Mutations in a nanobody designed against a CdiI immunity protein domain

The target is a CdiI immunity protein domain-containing protein from Cytophagales, and the sequence used here may be a single domain of it.

Target sequence: MSLEEQHPSLFQFFAGYFPEADLDGLTDVEVVADFKKKNPQQVVQETQTALKKIPKEDSVLQEIANEANRYFETTEDAWQWVQMIRVELEK

The site combines helical residues with two loop segments, G25 to T27 and N69 to E73. It includes acidic side chains such as D22, D28 and D77 and nonpolar ones such as L23, W81, M84 and I85. The binder is a 117-residue nanobody.

Starting sequence: QVQLAESGGGLVQPGGSLRLSCSASGGNFIINYWGWYRQAPGKQRELVASIRPGKIEITNYADSVKGRFTISRDNVEKRVYLEMNNLKPEDTAVYYCNAEHLIQLYWGQGTQVTVSS

Folding the sequences together gives this model.
Amino acid sequence: MSLEEQHPSLFQFFAGYFPEADLDGLTDVEVVADFKKKNPQQVVQETQTALKKIPKEDSVLQEIANEANRYFETTEDAWQWVQMIRVELEK
Amino acid sequence: QVQLAESGGGLVQPGGSLRLSCSASGGNFIINYWGWYRQAPGKQRELVASIRPGKIEITNYADSVKGRFTISRDNVEKRVYLEMNNLKPEDTAVYYCNAEHLIQLYWGQGTQVTVSS
């Protein structure tokens, strides 16, 4: 089952903001800032909550990376990236 | 710790060309984003060009440099380049590279480009 079907808020976040931002040359920190600026706090909090529930499983992490148009060679790097995004979002 | 070093700056006449280079060292890491920024005296630092090697490699250019500047990278050597053609006095600035590993950003110290008659 796809990320969009199982976790629509995460799909909106990763697929909706990250590839579009690449066209504007944004860094990932800047993408997170843009998401927080454009969304009400409740949406941001829902996304934070969903991020905390992501398991450290390669298939889930690689699907997230794919939707965000990011490449990570290892499960550990993809996991670290997701955790850093979550922390950045919580700032 | 990732360390970045720029080179290739200098003094050039209008219409001339320069090739900037930036290399990453200091560990075993994957660079997910390279950017070239510039800062002229009295102005804010601006993005000049970026390259993101995702599943689909995407480049971005500031409008002021489109058609004149080309960003490229060498994955094996962990380098990024900025080929600058048809340089104008308004391109005078300190040019900085940056690189992203995961979401952490690293910056070089900058290289001066001066375009003057």
């Amino acid at each position: 089952m796809s990320l969009e079907e199982q976790h629509p808020s995460l799909f909106q976040f990763f697929a909706g903001y990250f590839p579009e931002a690449d066209l504007d040359g944004l860094t990932d920190v800047e993408v997170v800032a843009d998401f927080k600026k454009k969304n009400p706090q409740q949406v941001v909090q829902e996304t934070q909550t969903a991020l905390k529930k992501i398991p450290k499983e390669d298939s889930v992490l690689q699907e997230i990376a794919n939707e965000a148009n990011r490449y990570f060679e290892t499960t550990e790097d993809a996991w670290q990236w997701v955790q850093m995004i979550r922390v950045e979002l919580e700032k | 710790q990732v360390q970045l070093a720029e080179s290739g700056g200098g003094l050039v006449q209008p219409g001339g060309s320069l090739r900037l280079s930036c290399s990453a060292s200091g560990g075993n890491f994957i660079i997910n984003y390279w950017g070239w920024y510039r800062q002229a005296p009295g102005k804010q630092r601006e993005l000049v060009a970026s390259i993101r090697p995702g599943k689909i490699e995407i480049t971005n250019y500031a409008d002021s440099v489109k058609g004149r500047f080309t960003i490229s990278r060498d994955n094996v050597e962990k380098r990024v380049y900025l080929e600058m053609n048809n340089l104008k006095p308004e391109d005078t600035a300190v040019y900085y590279c940056n690189a992203e590993h995961l979401i952490q950003l690293y910056w070089g110290q900058g290289t001066q480009v001066t375009v003057s008659s």

Numbering runs sequentially along each chain and follows no antibody scheme. All structures and binding outcomes here are computed, and none comes from an experiment. Each round mutates the best binder so far, called the working design, and is compared with it.

Round 1 makes Y33→L in CDR1, where the tyrosine lies against target G25 and T27 and hydrogen-bonds to the G25 backbone. The mutation is predicted to weaken binding greatly, and the starting design stays. No reliable bound arrangement emerges. Leucine is shorter and has no polar tip, so it probably cannot keep the hydrogen bond.

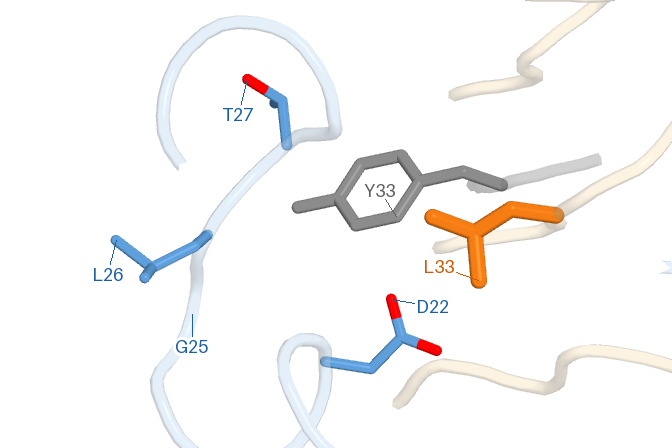
Y33→L near target D22, G25, L26 and T27, with the old side chain in gray, the new one in orange and target residues in blue. The close-ups each come from a single predicted structure, whose polar contacts are dashed; the text goes by what most predictions agree on, which may be fewer bonds.

Round 2 combines K55→D and I56→V in CDR2 with E100→A in CDR3. K55 hydrogen-bonds to target N66, the backbones of K55 and I56 bond to target N69, and E100 bonds to the backbone of target D28 despite their like charges. Together the mutations are predicted to weaken binding sharply, and they are dropped. The complex cannot be modelled with confidence, and no single mutation can be blamed.

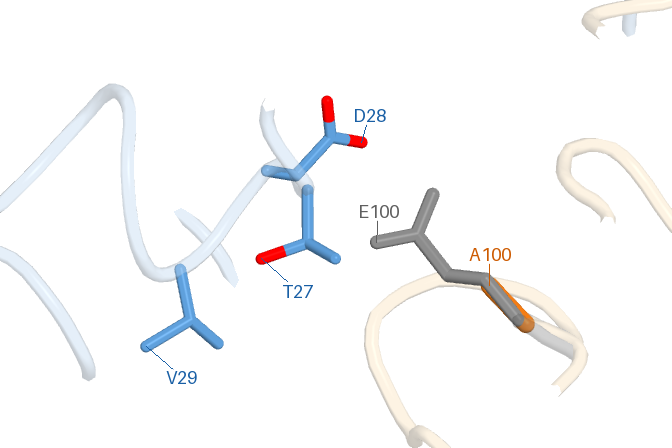
E100→A near target T27, D28 and V29, with the variant laid onto the earlier design's pose.

Round 3 tests P53→R in CDR2, where the proline only grazes target Y71. Binding is predicted to strengthen, and R53 enters the working design. The arginine rests against Y71, although binder K55 loses its contacts with target N66. A long side chain likely covers more of the aromatic ring, and a positive charge suits this acidic target.

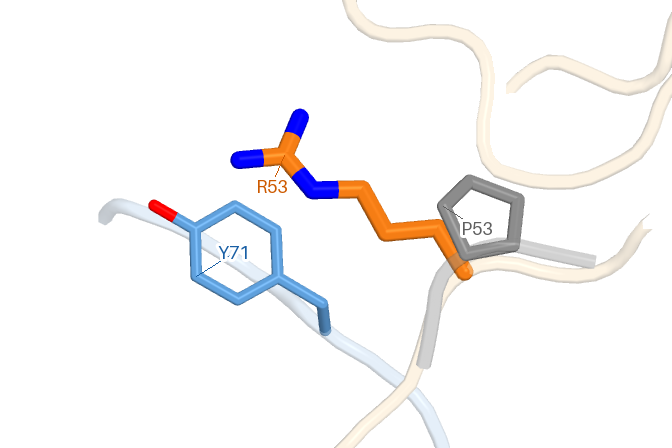
P53→R beside target Y71.

Round 4 reverses that charge with R53→E, replacing the arginine that lies along target Y71. This is predicted to weaken binding substantially, so R53 remains. The glutamate makes no persistent target contact, and binder N32 loses a hydrogen bond to the Y71 backbone. Repulsion from target E73 may contribute.

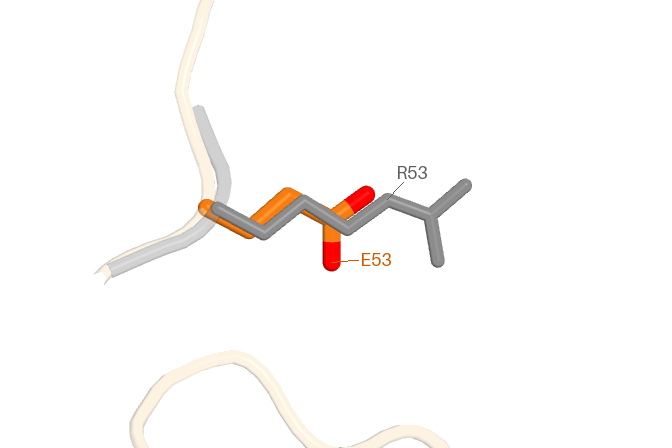
R53→E, with the old binder laid onto the new pose and no target residue close enough to draw.

In round 5 the mutation is R52→L. This CDR2 arginine forms salt bridges with target D22 and D28, hydrogen-bonds to the target L26 backbone and sits against the like-charged target R70. A large weakening of binding is predicted, and R52 stays. Leucine still touches D22 and R70 but makes none of the polar bonds, which apparently matter more than any relief from repulsion.

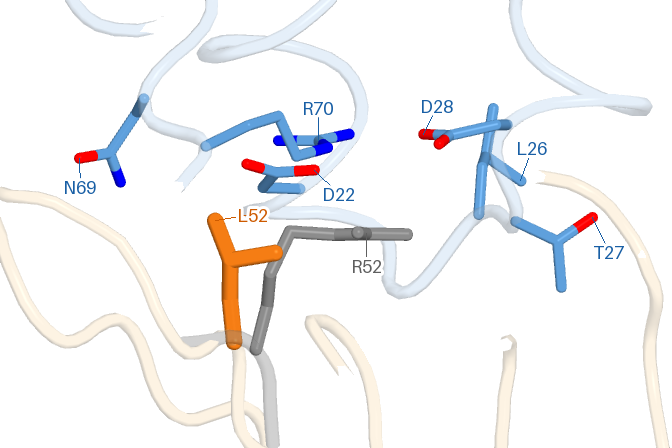
R52→L among target D22, L26, T27, D28, N69 and R70.

Round 6 introduces K55→P, at a residue whose backbone hydrogen-bonds to target N69. The change is predicted to weaken binding and is set aside. Proline touches target N66 and N69, but the hydrogen bond is gone. Its lack of a backbone NH, or the constraint its ring places on the loop, may be the cause.

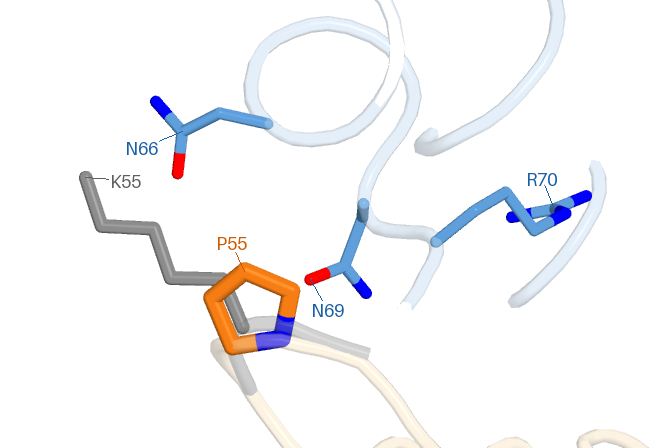
K55→P near target N66, N69 and R70.

Round 7 makes L102→Y in CDR3, where the leucine nestles among target F72, D77, W81 and M84. The variant is predicted to weaken binding markedly, so L102 is kept. Tyrosine retains those neighbors, adds target Q80 and hydrogen-bonds to D77, but binder Y33 loses its hold on target G25 and T27. The larger ring seems to shift the binder, gaining local contacts at the cost of an anchor elsewhere.

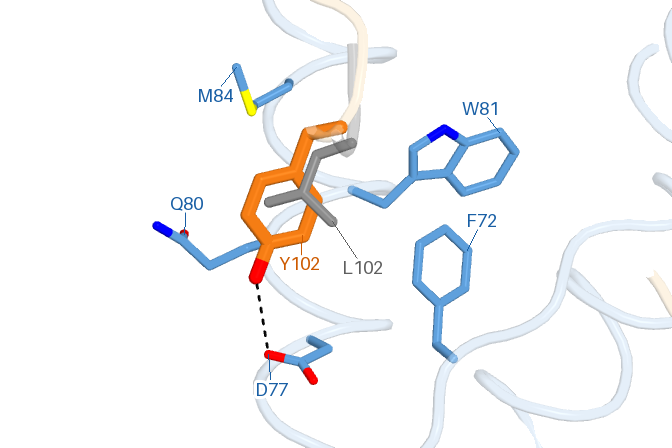
L102→Y among target F72, D77, Q80, W81 and M84.

Round 8 tries R52→F, replacing the arginine that bridges target D22 and D28 and bonds to the L26 backbone. Binding is predicted to weaken greatly, and the working design is unchanged. The variant has no dependable docked structure. Taken with the leucine result, this suggests that nonpolar bulk cannot stand in for arginine's charge and hydrogen bonds.

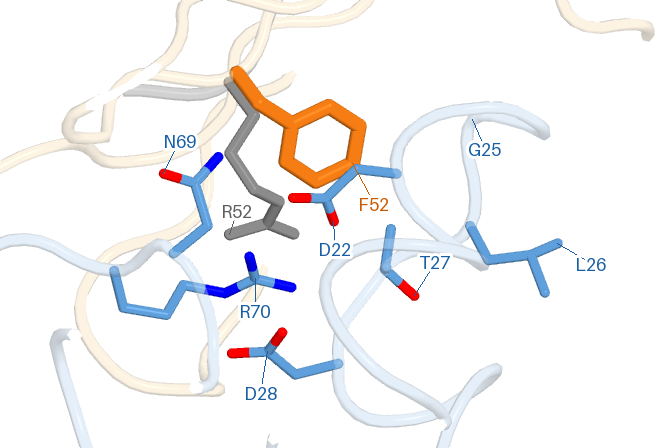
R52→F near target D22, G25, L26, T27, D28, N69 and R70.

Round 9 examines I58→Y in CDR2, where the isoleucine rests on target D22 and L23. It is predicted to weaken binding by a wide margin and is not retained. Tyrosine keeps both contacts and adds a hydrogen bond to D22, while binder Y33 loses its close fit against target G25. The ring may displace the binder slightly, though the contacts explain the size of the effect poorly.

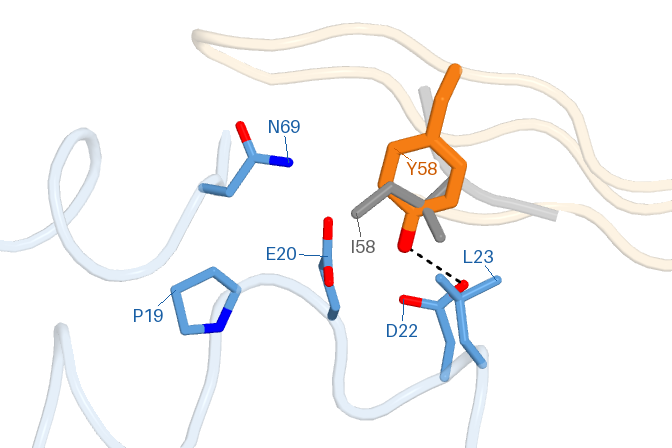
I58→Y near target P19, E20, D22, L23 and N69.

Round 10 makes Y33→R, replacing the tyrosine that touches target G25 and T27 and bonds to the G25 backbone. The mutation is predicted to strengthen binding and is carried forward alongside R53. Arginine preserves the hydrogen bond and lies against target L26 and T27. Unlike leucine, it shares tyrosine's long reach and ability to donate a hydrogen bond, which probably lets it fill the same role.

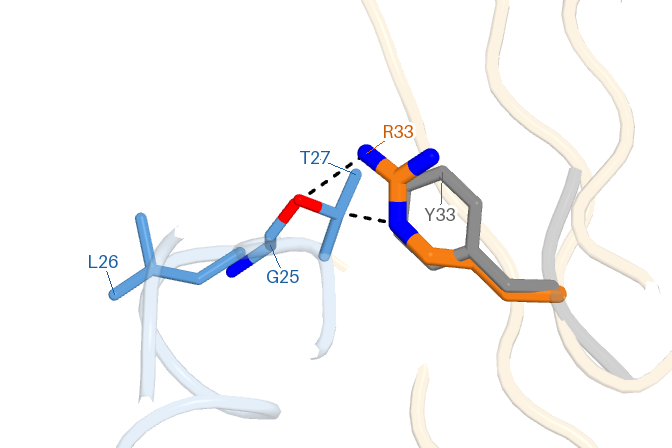
Y33→R beside target G25, L26 and T27.

Round 11 adds a side chain with G54→V, at a CDR2 glycine that just brushes target N69, R70 and Y71. This is predicted to weaken binding severely, and the glycine stays. Valine touches N69, but the backbones of binder K55 and I56 lose their hydrogen bonds to that residue. The loop may need glycine's small size or flexibility to approach the target.

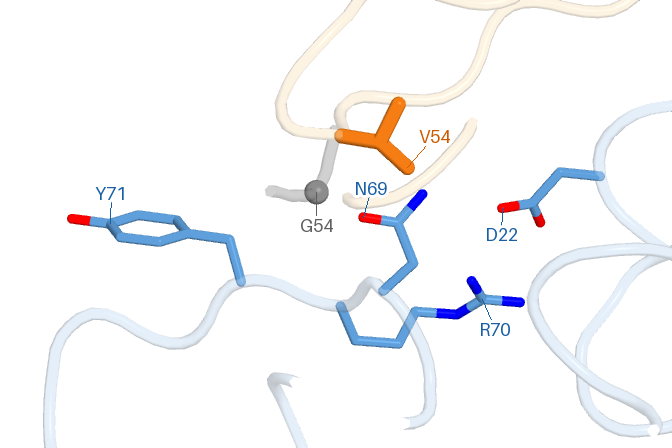
G54→V near target D22, N69, R70 and Y71.

Round 12 tests I58→P, at the isoleucine contacting target D22 and L23. A large weakening of binding is predicted, so I58 remains. Proline touches the same residues, leaving the result unexplained by contacts, although it could distort the binder's backbone.

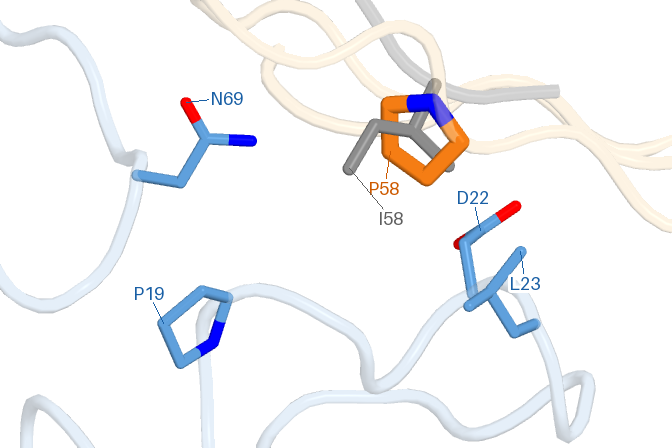
I58→P near target P19, D22, L23 and N69.

Round 13 makes G54→N, at the glycine lightly touching target N69 to Y71. The variant is predicted to weaken binding greatly and is discarded. Asparagine contacts N69, but hydrogen bonds from binder K55 to N69 and from binder N32 to the Y71 backbone disappear. Since a polar and a nonpolar replacement both disturb neighboring bonds, lack of room is a plausible cause.

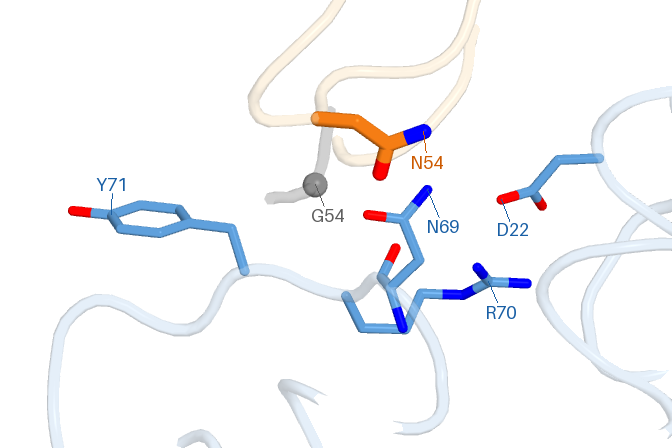
G54→N near target D22, N69, R70 and Y71.

Round 14 combines I30→S, R33→Y and I103→F. In CDR1, I30 touches target Y71 and E73, and R33 holds the target's G25 to T27 loop. In CDR3, I103 contacts target D28, V29, M84 and I85. Predicted binding is essentially unchanged, and the working design stands. Serine hydrogen-bonds to E73, and tyrosine reproduces the contacts of R33. Phenylalanine extends to target V32, W81 and E88, while binder L102 loses M84. The individual effects may be small or may cancel.

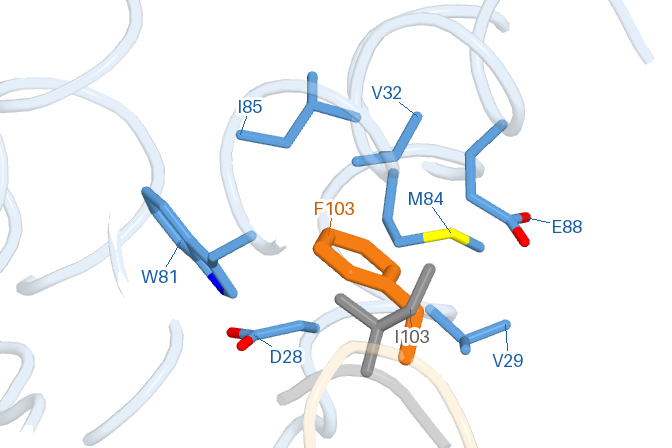
I103→F among target D28, V29, V32, W81, M84, I85 and E88.

Round 15 brings together N32→D, H101→R and I103→L. Binder N32 hydrogen-bonds to the target Y71 backbone, H101 scarcely reaches target D77, and I103 sits against target D28, V29, M84 and I85. The set is predicted to strengthen binding, and all three mutations join the working design. R101 forms a salt bridge with D77, binder R53 gains one with target E73, and L103 adds target E88 to the isoleucine's contacts. D32 only skims target F72, and binder I30 loses Y71 and E73. The new charge pairs are a likely source of the gain, but no mutation can be credited alone.

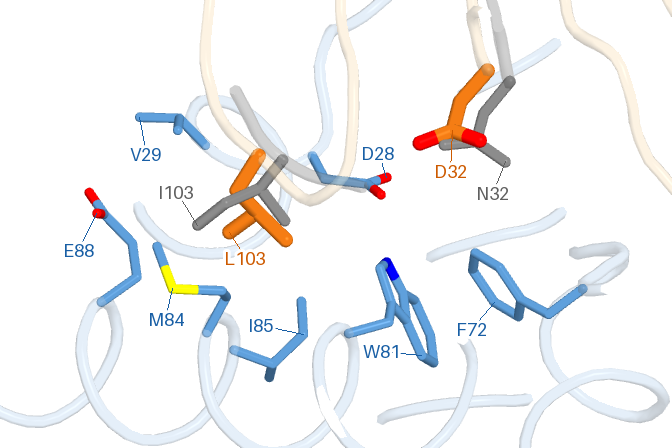
I103→L and N32→D with target D28, V29, F72, W81, M84, I85 and E88.

Round 16 tests R33→Y by itself, replacing the arginine that bonds to the target G25 backbone and touches L26 and T27. It leaves predicted binding about the same, and R33 is kept. Tyrosine makes the same hydrogen bond and lies along all three residues. Binder E100 and L105 gain contacts with target V29, while binder R52 loses its bond to L26. Arginine's earlier advantage over tyrosine thus appears to depend on the rest of the binder.

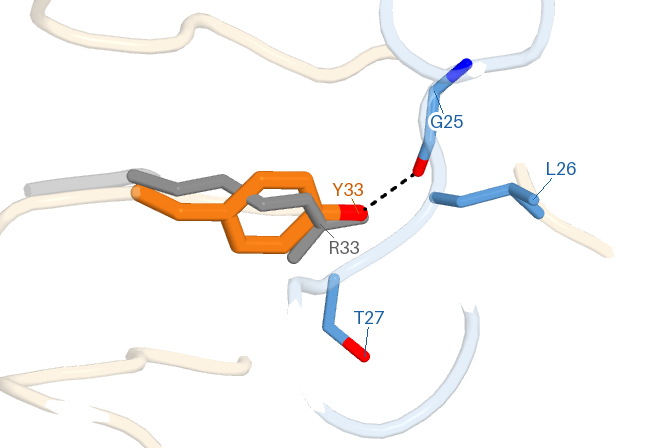
R33→Y beside target G25, L26 and T27.

Round 17 makes R33→T, at the same arginine contacting target G25 to T27. Binding is predicted to weaken sharply, so the arginine stays. Threonine holds no lasting target contact, binder R52 loses its bond to target L26, and binder N60 slips from target L23 and D24. Threonine can donate a hydrogen bond but is probably too short to reach G25.

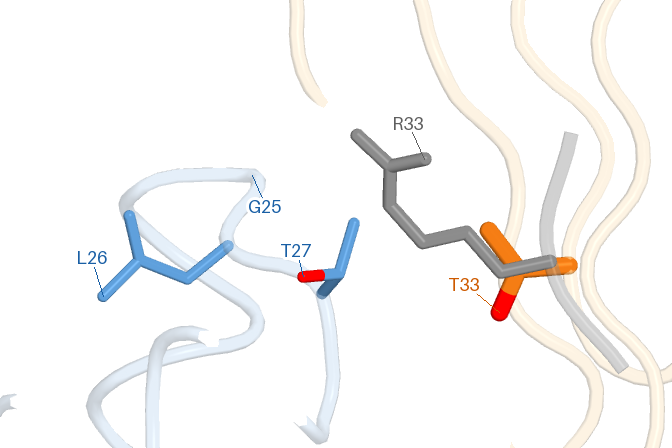
R33→T near target G25, L26 and T27.

Round 18 introduces L103→R, where the leucine lies among target D28, V29, M84, I85 and E88. The mutation is predicted to weaken binding greatly and is dropped. No trustworthy complex is obtained. Despite the flanking acids, this patch accommodates isoleucine, leucine and phenylalanine, so placing a charge against its nonpolar center is probably costly.

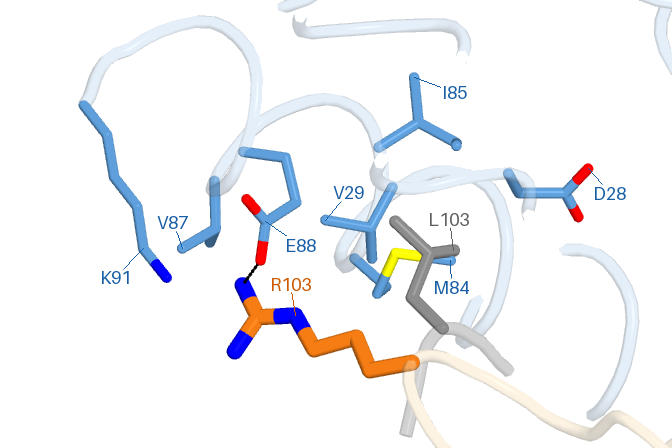
L103→R near target D28, V29, M84, I85, V87, E88 and K91.

The best design overall is the one from round 15, carrying N32→D, Y33→R, P53→R, H101→R and I103→L. It is predicted to bind much more strongly than the starting design, and its interface is modelled with confidence.

Final sequence: QVQLAESGGGLVQPGGSLRLSCSASGGNFIIDRWGWYRQAPGKQRELVASIRRGKIEITNYADSVKGRFTISRDNVEKRVYLEMNNLKPEDTAVYYCNAERLLQLYWGQGTQVTVSS

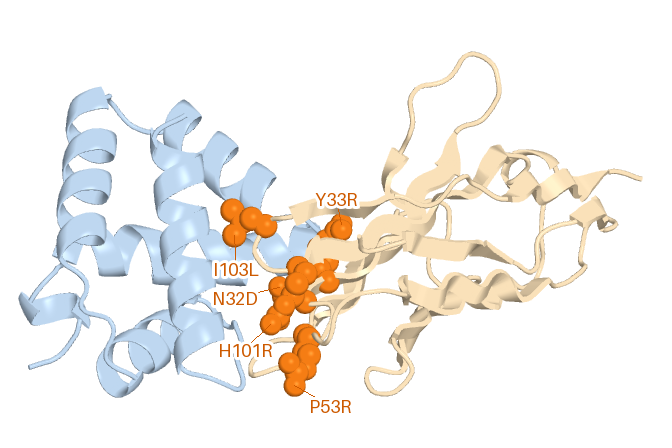
The final complex, with the target in pale blue, the binder in pale orange and side chains that differ from the start as orange spheres.

The predictions favor a binder that meets this target's acids with well-placed arginines: R52 at target D22 and D28, R53 at target Y71 and E73, and R101 at target D77, though R101 is tested only in combination. Binder position 33 does best with a long hydrogen-bond donor, arginine or tyrosine, that reaches the target G25 backbone. In CDR2, the models favor glycine at 54, an intact backbone approach from 55 and 56 to target N69, and isoleucine at 58 against target D22 and L23. In CDR3, they favor leucine at 102 by target F72 and W81, and a nonpolar residue at 103 over target V29, M84 and I85.

The predictions disfavor shorter side chains at binder position 33, nonpolar ones at 52, glutamate at 53, added bulk at 54, proline at 55 or 58, and arginine at 103. They also disfavor tyrosine at 58 or 102, where an extra hydrogen bond comes with lost contacts elsewhere and weaker predicted binding.